The starting design was a 75-residue minibinder directed at a YkgJ family cysteine cluster protein from Spirochaetota.

Target: MNPAYEALLEKSREQIAFLKRQLKYLSRFDIKNFDHIVAAFHDEVFADIDCLDCANCCRVNGPVFLDTDIRQVCKQVGLDRESFVQDSLQINPEGGWRLREPGCQFLASDNRCSIYDDRPKHCQSYPHTHERRMAKGLERLVQTCGVCPAAYLIALKIIERFAQGNTK

Starting design: MLERRLREVREAIERGDEVGEVFRLLELAFDAADTEEDEDRVFDLARAIANRYPDNQEALVQVFNSLVQEKDERR

This is the structural model for those sequences.
């Protein structure tokens, strides 16, 4: 992992309580155009972040599979669906399925995903900062900040945008 | 003291007082809040202000979050 990204994650973990408090009330306001504002910050951050230099979410979390994702991935890579579920997946308490083993079997040594074009829906939308109803997603964003450097940078942009601390 | 500050904010909202005065009273109420539960009670009034003064909603959001940030920095 790029040392700059590791440093961002270290800072994020030190600031979890701060992030949680700052984003808590933003999630409860009815802020006009909030989804649009967050999506713009997402685009700004991902102009500079290179996930090939990171891949931390693939290593730490691994993918979440919905039933439709399992079907598509198995078709794409030639796996027997029932064997894949039995041998490689376990029920995810929060919904869907997760890999039984740590990491992701589809993550190559160069951080490329071997199923990139057919990634599970949760992988396609990760870190979930370019979506509808973003106010309801802010609590999840706090948790994601400890795993994803881009999520942390996006959270900081949100907090700065809605605070007076940068005025003189 | 918090109960008095909360009442002052609520009454100012109901009267439709000048928005700057309402923000000032909100800040005093937040300063009197000692726990997260108390801060949540102040937030409920912040949301009521946003509803009563819709043209000032963004300014209110910025003020309230700055109050939270300032309190956290003092810890």
């Amino acid at each position: 992992m790029n040392p700059a990204y590791e440093a961002l994650l270290e800072k994020s973990r030190e600031q979890i309580a701060f992030l949680k408090r700052q984003l808590k009330y933003l999630s409860r306001f009815d802020i006009k155009n909030f989804d649009h504002i967050v999506a713009a910050f997402h685009d700004e951050v991902f102009a500079d972040i290179d996930c090939l230099d990171c891949a931390n979410c693939c290593r730490v979390n691994g993918p979440v599979f919905l039933d439709t994702d399992i079907r598509q991935v198995c078709k794409q890579v030639g796996l027997d669906r029932e064997s894949f579920v039995q041998d490689s997946l376990q029920i995810n308490p929060e919904g869907g399925w997760r890999l039984r083993e740590p990491g992701c079997q589809f993550l190559a040594s160069d951080n490329r995903c071997s199923i990139y074009d057919d990634r599970p829906k949760h992988c396609q939308s990760y870190p979930h900062t370019h979506e509808r109803r973003m106010a309801k997603g802010l609590e999840r964003l706090v948790q994601t900040c400890g795993v994803c450097p881009a999520a942390y940078l996006i959270a900081l942009k949100i907090i700065e945008r809605f605070a007076q601390g940068n005025t003189k | 003291m918090l109960e008095r500050r909360l009442r002052e904010v609520r009454e100012a909202i109901e009267r439709g007082d000048e928005v700057g005065e309402v923000f000032r009273l909100l800040e005093l109420a937040f300063d009197a809040a000692d726990t997260e539960e108390d801060e949540d009670r102040v937030f409920d009034l912040a949301r009521a202000i946003a509803n009563r003064y819709p043209d000032n909603q963004e300014a209110l959001v910025q003020v309230f979050n700055s109050l939270v940030q300032e309190k956290d920095e003092r810890r």

All structures and outcomes described here were computed, not measured.

The binder sat on the target through helices 3 and 4. Its acidic Glu36, Glu39 and Asp40 faced the target's Arg21, Lys24 and Arg28, while its Phe43, Val61 and Phe64 covered a patch around the target's Tyr25 and Phe29. Helix 4 also ran past the target's Phe162 and the loop following it.

## Mutant 1: E58L

For predicted binding, E58L was inconsequential. Glu58, on helix 4, had formed a salt bridge with the target's Arg161, whereas leucine packed against Arg161 and Phe162. Nonpolar contact apparently compensated for the lost charge pair. The starting design remained the current lead.

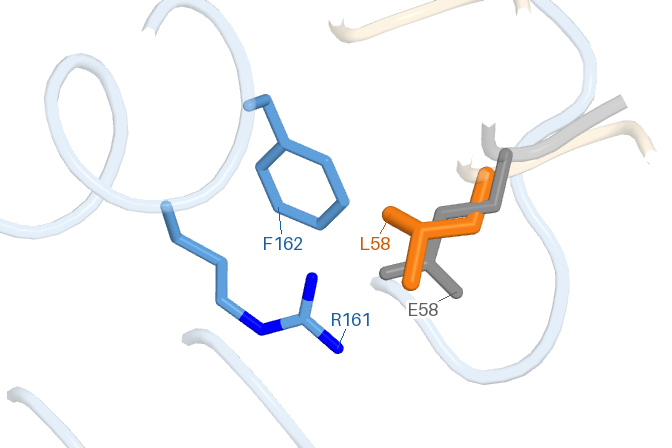
E58L beside the target's Arg161 and Phe162, with the old side chain gray, the new one orange and target residues blue. Throughout, dashed lines are the polar contacts of just the one model drawn; only those that persist from model to model count as bonds in the text.

## Mutant 2: Q69R

As a result of Q69R, predicted affinity was gained. On helix 4, Gln69 had touched only the target's Phe18. Arginine kept that contact, reached Gln22 and Gly165, hydrogen-bonded to the Ala163 backbone and formed a salt bridge with Glu160. Its length and charge probably both helped. This mutant became the current lead.

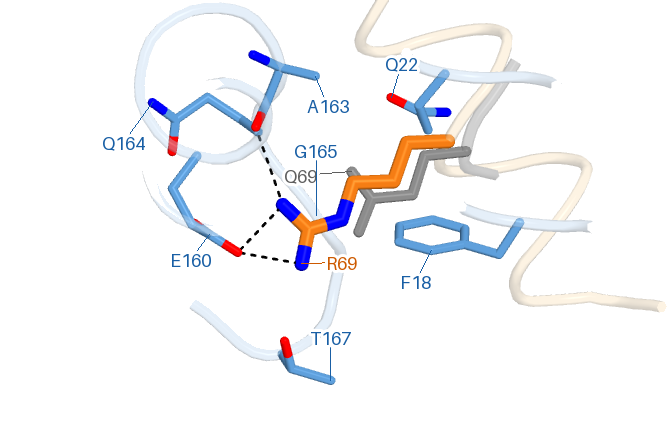
Q69R with the target's Phe18, Gln22, Glu160 and Ala163 to Gly165.

## Mutant 3: F43L, V61A and R69N

The variant combining F43L, V61A and R69N was predicted to bind far worse than the current lead and was discarded. No reliable docked arrangement emerged, so new contacts could not be assigned. The edits shrank two side chains covering the target's Phe29 and removed the arginine that paired with Glu160, but none could be blamed individually.

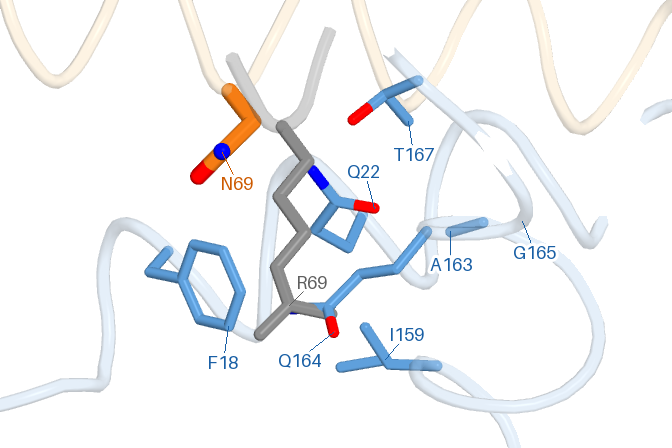
R69N, one of three edits, near the target's Phe18, Gln22 and Ala163 to Gly165.

## Mutant 4: D40R

The D40R variant was dropped, with weaker predicted binding. Asp40, on helix 3, had paired with the target's Lys24 and Arg28 and hydrogen-bonded to Tyr25. Arginine merely grazed Tyr25, and the binder's distant Arg69 also lost its salt bridge. A positive charge was probably unwelcome beside two basic residues.

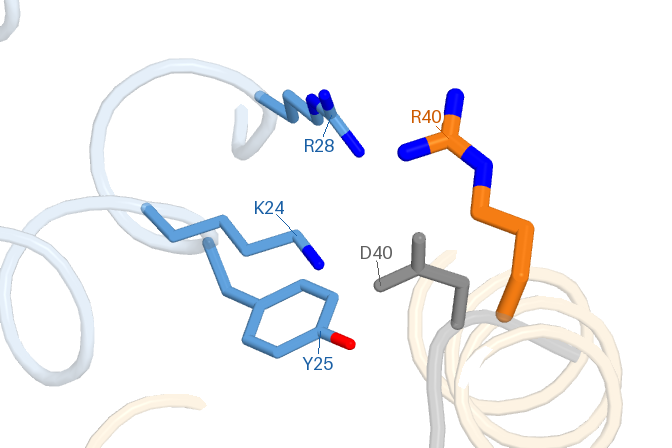
D40R with the target's Lys24, Tyr25 and Arg28.

## Mutant 5: N65M

For predicted binding, N65M was beneficial. Asn65, midway along helix 4, had rested against the target's Leu26 and Ala163. Methionine retained both and added Gln22, Tyr25 and Phe29, suggesting that a flexible nonpolar chain filled this largely hydrophobic space better than a short amide. The current lead now carried N65M and Q69R.

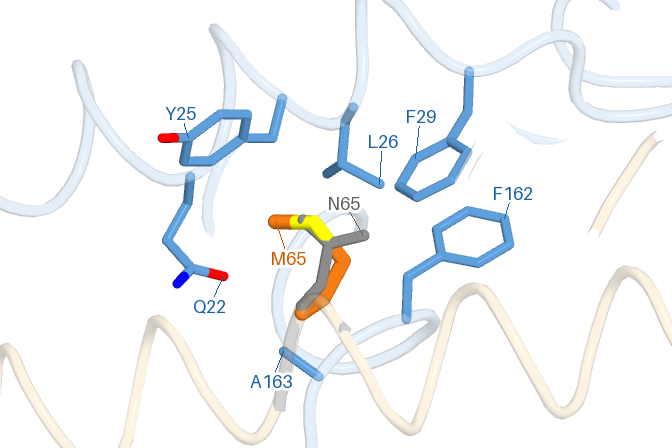
N65M among the target's Gln22, Tyr25, Leu26, Phe29, Phe162 and Ala163.

## Mutant 6: E36Q

With E36Q, predicted affinity was neither gained nor lost. In the current lead, Glu36 of helix 3 only brushed the target's Arg21 and Tyr25. Glutamine hydrogen-bonded to both, but the binder's Asp40 lost its salt bridge to Lys24 as other contacts shifted, perhaps cancelling any benefit. The edit was not kept.

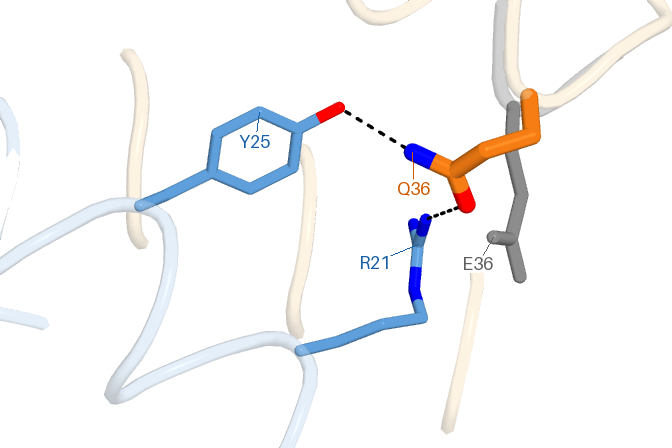
E36Q with the target's Arg21 and Tyr25.

## Mutant 7: Q62H

The Q62H variant was modelled to bind about as well as the current lead, which stayed in place. Gln62, on helix 4, had hydrogen-bonded to the backbone of the target's Arg161 and touched Phe162. Histidine gave up the bond but lay against Phe162, Ala163 and Gln164, seemingly an even exchange.

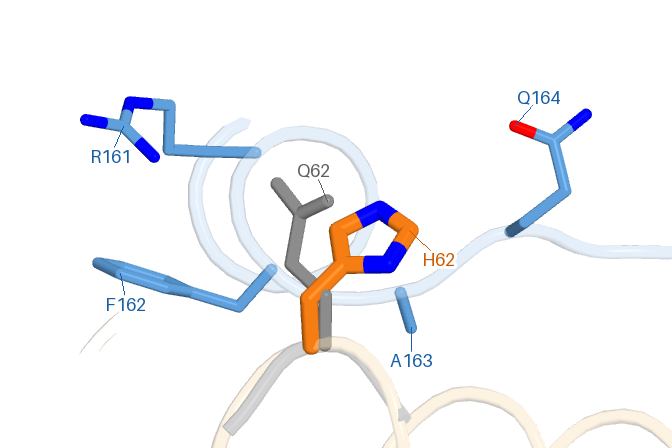
Q62H beside the target's Arg161 to Gln164.

## Mutant 8: A32S, V61G and V68L

The variant with A32S, V61G and V68L was dropped, its predicted binding being far worse. Position 32, on helix 2, made no lasting target contact with either side chain, and Leu68 touched the target's Arg21 and Tyr25 as valine had. Gly61, however, all but lost valine's packing against Phe29, Ile31 and Phe162. Since glycine also destabilizes helices, V61G was the likeliest cause, although it was not tested alone.

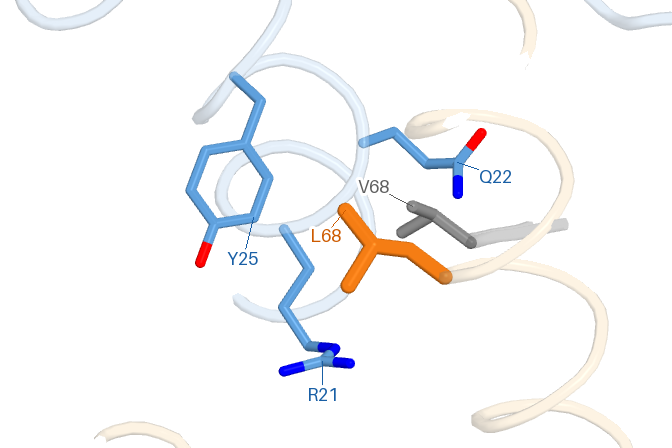
V68L, one of three edits, with the target's Arg21, Gln22 and Tyr25.

## Mutant 9: E70R

For predicted binding, E70R made little difference. Neither glutamate nor arginine at this helix 4 position held a consistent contact with the target, so the charge reversal apparently had little to act on. The current lead was unchanged.

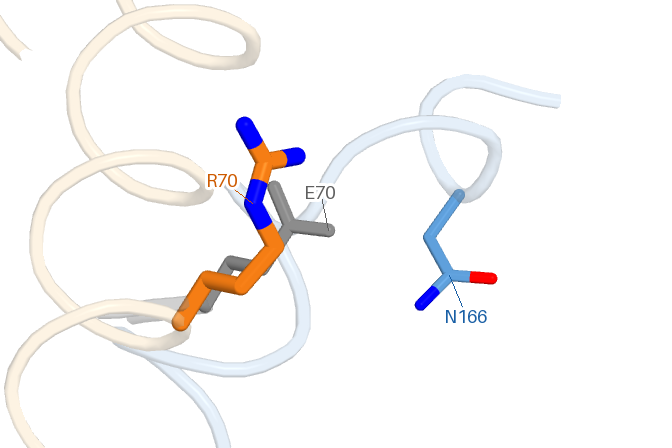
E70R near the target's Asn166.

## Mutant 10: Q57F

Q57F left predicted affinity about where it was, and was not adopted. Gln57, early in helix 4, had hydrogen-bonded to the backbone of the target's Asp30. Phenylalanine packed against Asp30 and Ile31 instead, while the binder's Val61 lost touch with Ile31. The ring seemed to redistribute contact without improving it.

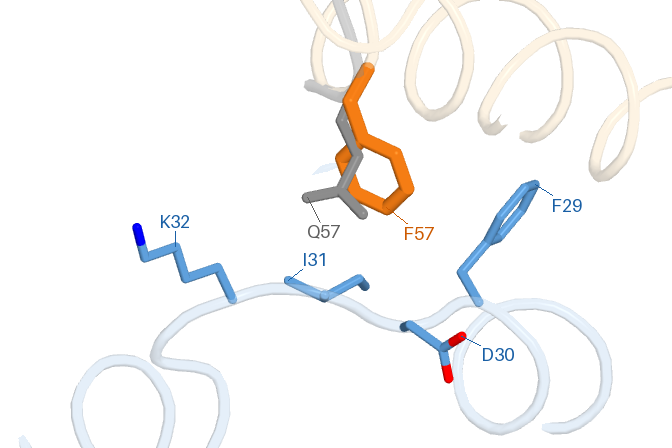
Q57F beside the target's Phe29 to Lys32.

## Mutant 11: F64M

The F64M variant was a worse predicted binder than the current lead and was set aside. Phe64, on helix 4, had packed against the target's Tyr25 and Phe29, whereas methionine scarcely reached Phe29. New salt bridges from helix 3 did not make up the loss, suggesting that this aromatic patch favored a broad, rigid ring.

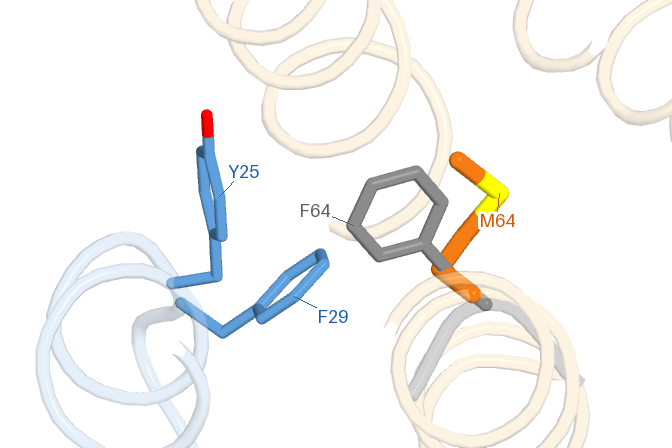
F64M with the target's Tyr25 and Phe29.

## Mutant 12: R47Q, Q62H and E70R

The variant with R47Q, Q62H and E70R was kept, with better predicted binding, and became the current lead. Gln47, on helix 3, preserved arginine's hydrogen bond to the backbone of the target's Arg28 while removing a positive charge near that residue. His62 touched Phe162 but lost the bond to Arg161. Arg70 now packed along Gln164 to Asn166 and hydrogen-bonded to that loop.

Q62H and E70R had each been neutral alone, and R47Q was never isolated, so the gain could be credited only to the combination.

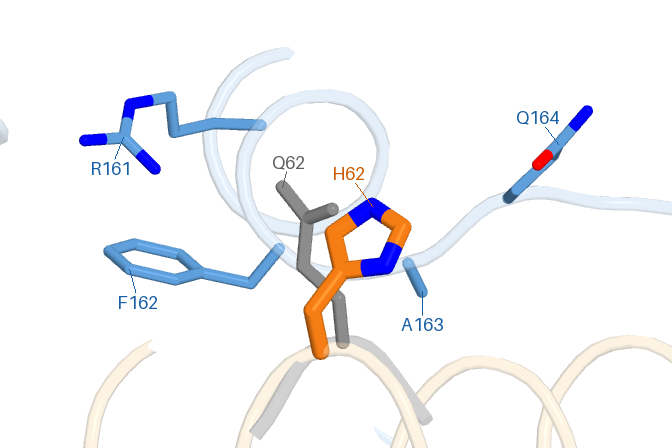
Q62H, one of three edits, beside the target's Arg161 to Gln164.

## Mutant 13: A46M

For predicted binding, A46M was inconsequential, and it was not retained. Alanine on helix 3 already touched the target's Phe29, and methionine found no further partner. The binder's Gln47 and Gln57 lost hydrogen bonds while salt bridges formed elsewhere, so extra bulk apparently brought no net advantage.

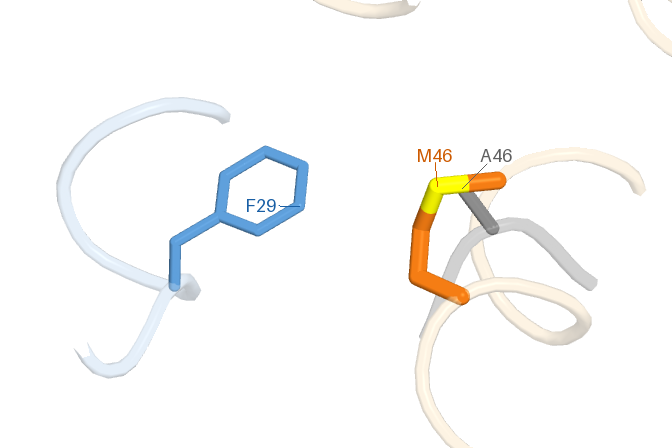
A46M against the target's Phe29.

## Mutant 14: F43S

With F43S, predicted affinity was essentially unchanged, and the current lead stood. Phe43, on helix 3, had packed against the target's Tyr25, Arg28 and Phe29. Serine still touched Tyr25 and hydrogen-bonded to Arg28, which also gained a salt bridge from the binder's Asp44. These polar contacts may have offset the missing ring.

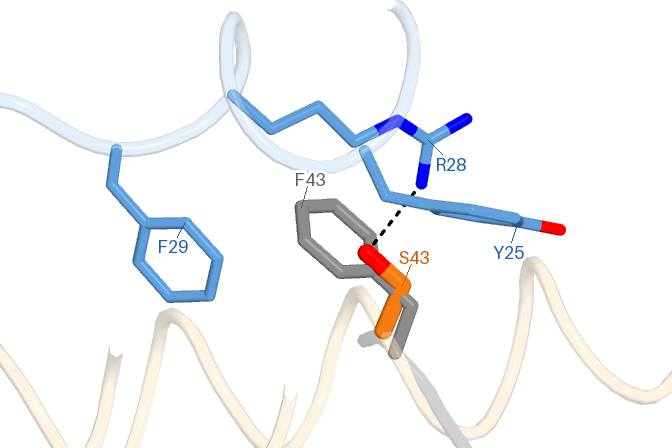
F43S with the target's Tyr25, Arg28 and Phe29.

## Mutant 15: R69E

The R69E variant was predicted to bind far worse than the current lead and was rejected. Glutamate contacted only the target's Gln164, losing arginine's salt bridge to Glu160, its hydrogen bond to Ala163 and most of its packing. A shorter side chain bearing the same charge as Glu160 was probably doubly unsuitable.

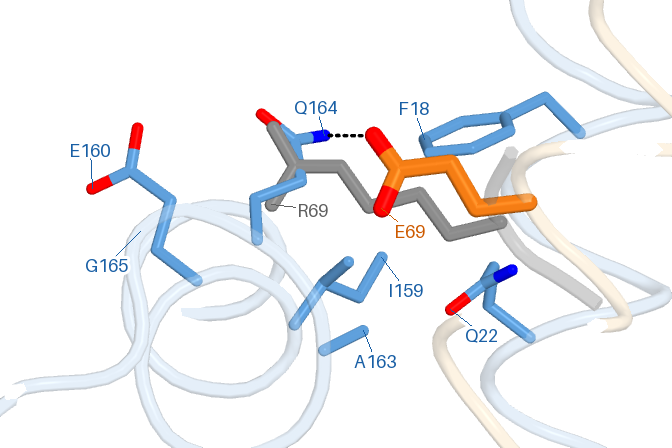
R69E with the target's Phe18, Gln22, Glu160 and Ala163 to Gly165.

## What the predictions favored

The best design was mutant 12, carrying R47Q, Q62H, N65M, Q69R and E70R. It was predicted to bind far better than the starting design, with a confidently modelled interface.

Final design: MLERRLREVREAIERGDEVGEVFRLLELAFDAADTEEDEDRVFDLAQAIANRYPDNQEALVHVFMSLVRRKDERR

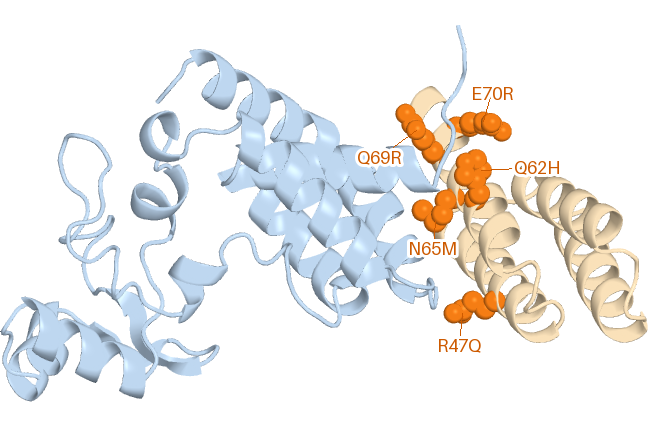
The final complex, with the target pale blue, the binder pale orange and side chains differing from the start as orange spheres.

The predictions favored a nonpolar center on helix 4: an aromatic ring at binder position 64 and methionine at 65 against the target's Tyr25, Leu26 and Phe29, probably supported by valine at 61. Around it, they favored an acid at binder position 40, facing the target's Lys24 and Arg28, and a long, positive side chain at 69, reaching Glu160 and the nearby loop. Gln47, His62 and Arg70 helped as a set, while binder positions 36, 43, 46, 57 and 58 tolerated the substitutions tried without gain.

The changes to avoid were charge reversal at 40 or 69, loss of the ring at 64 and, less certainly, a smaller residue at 61.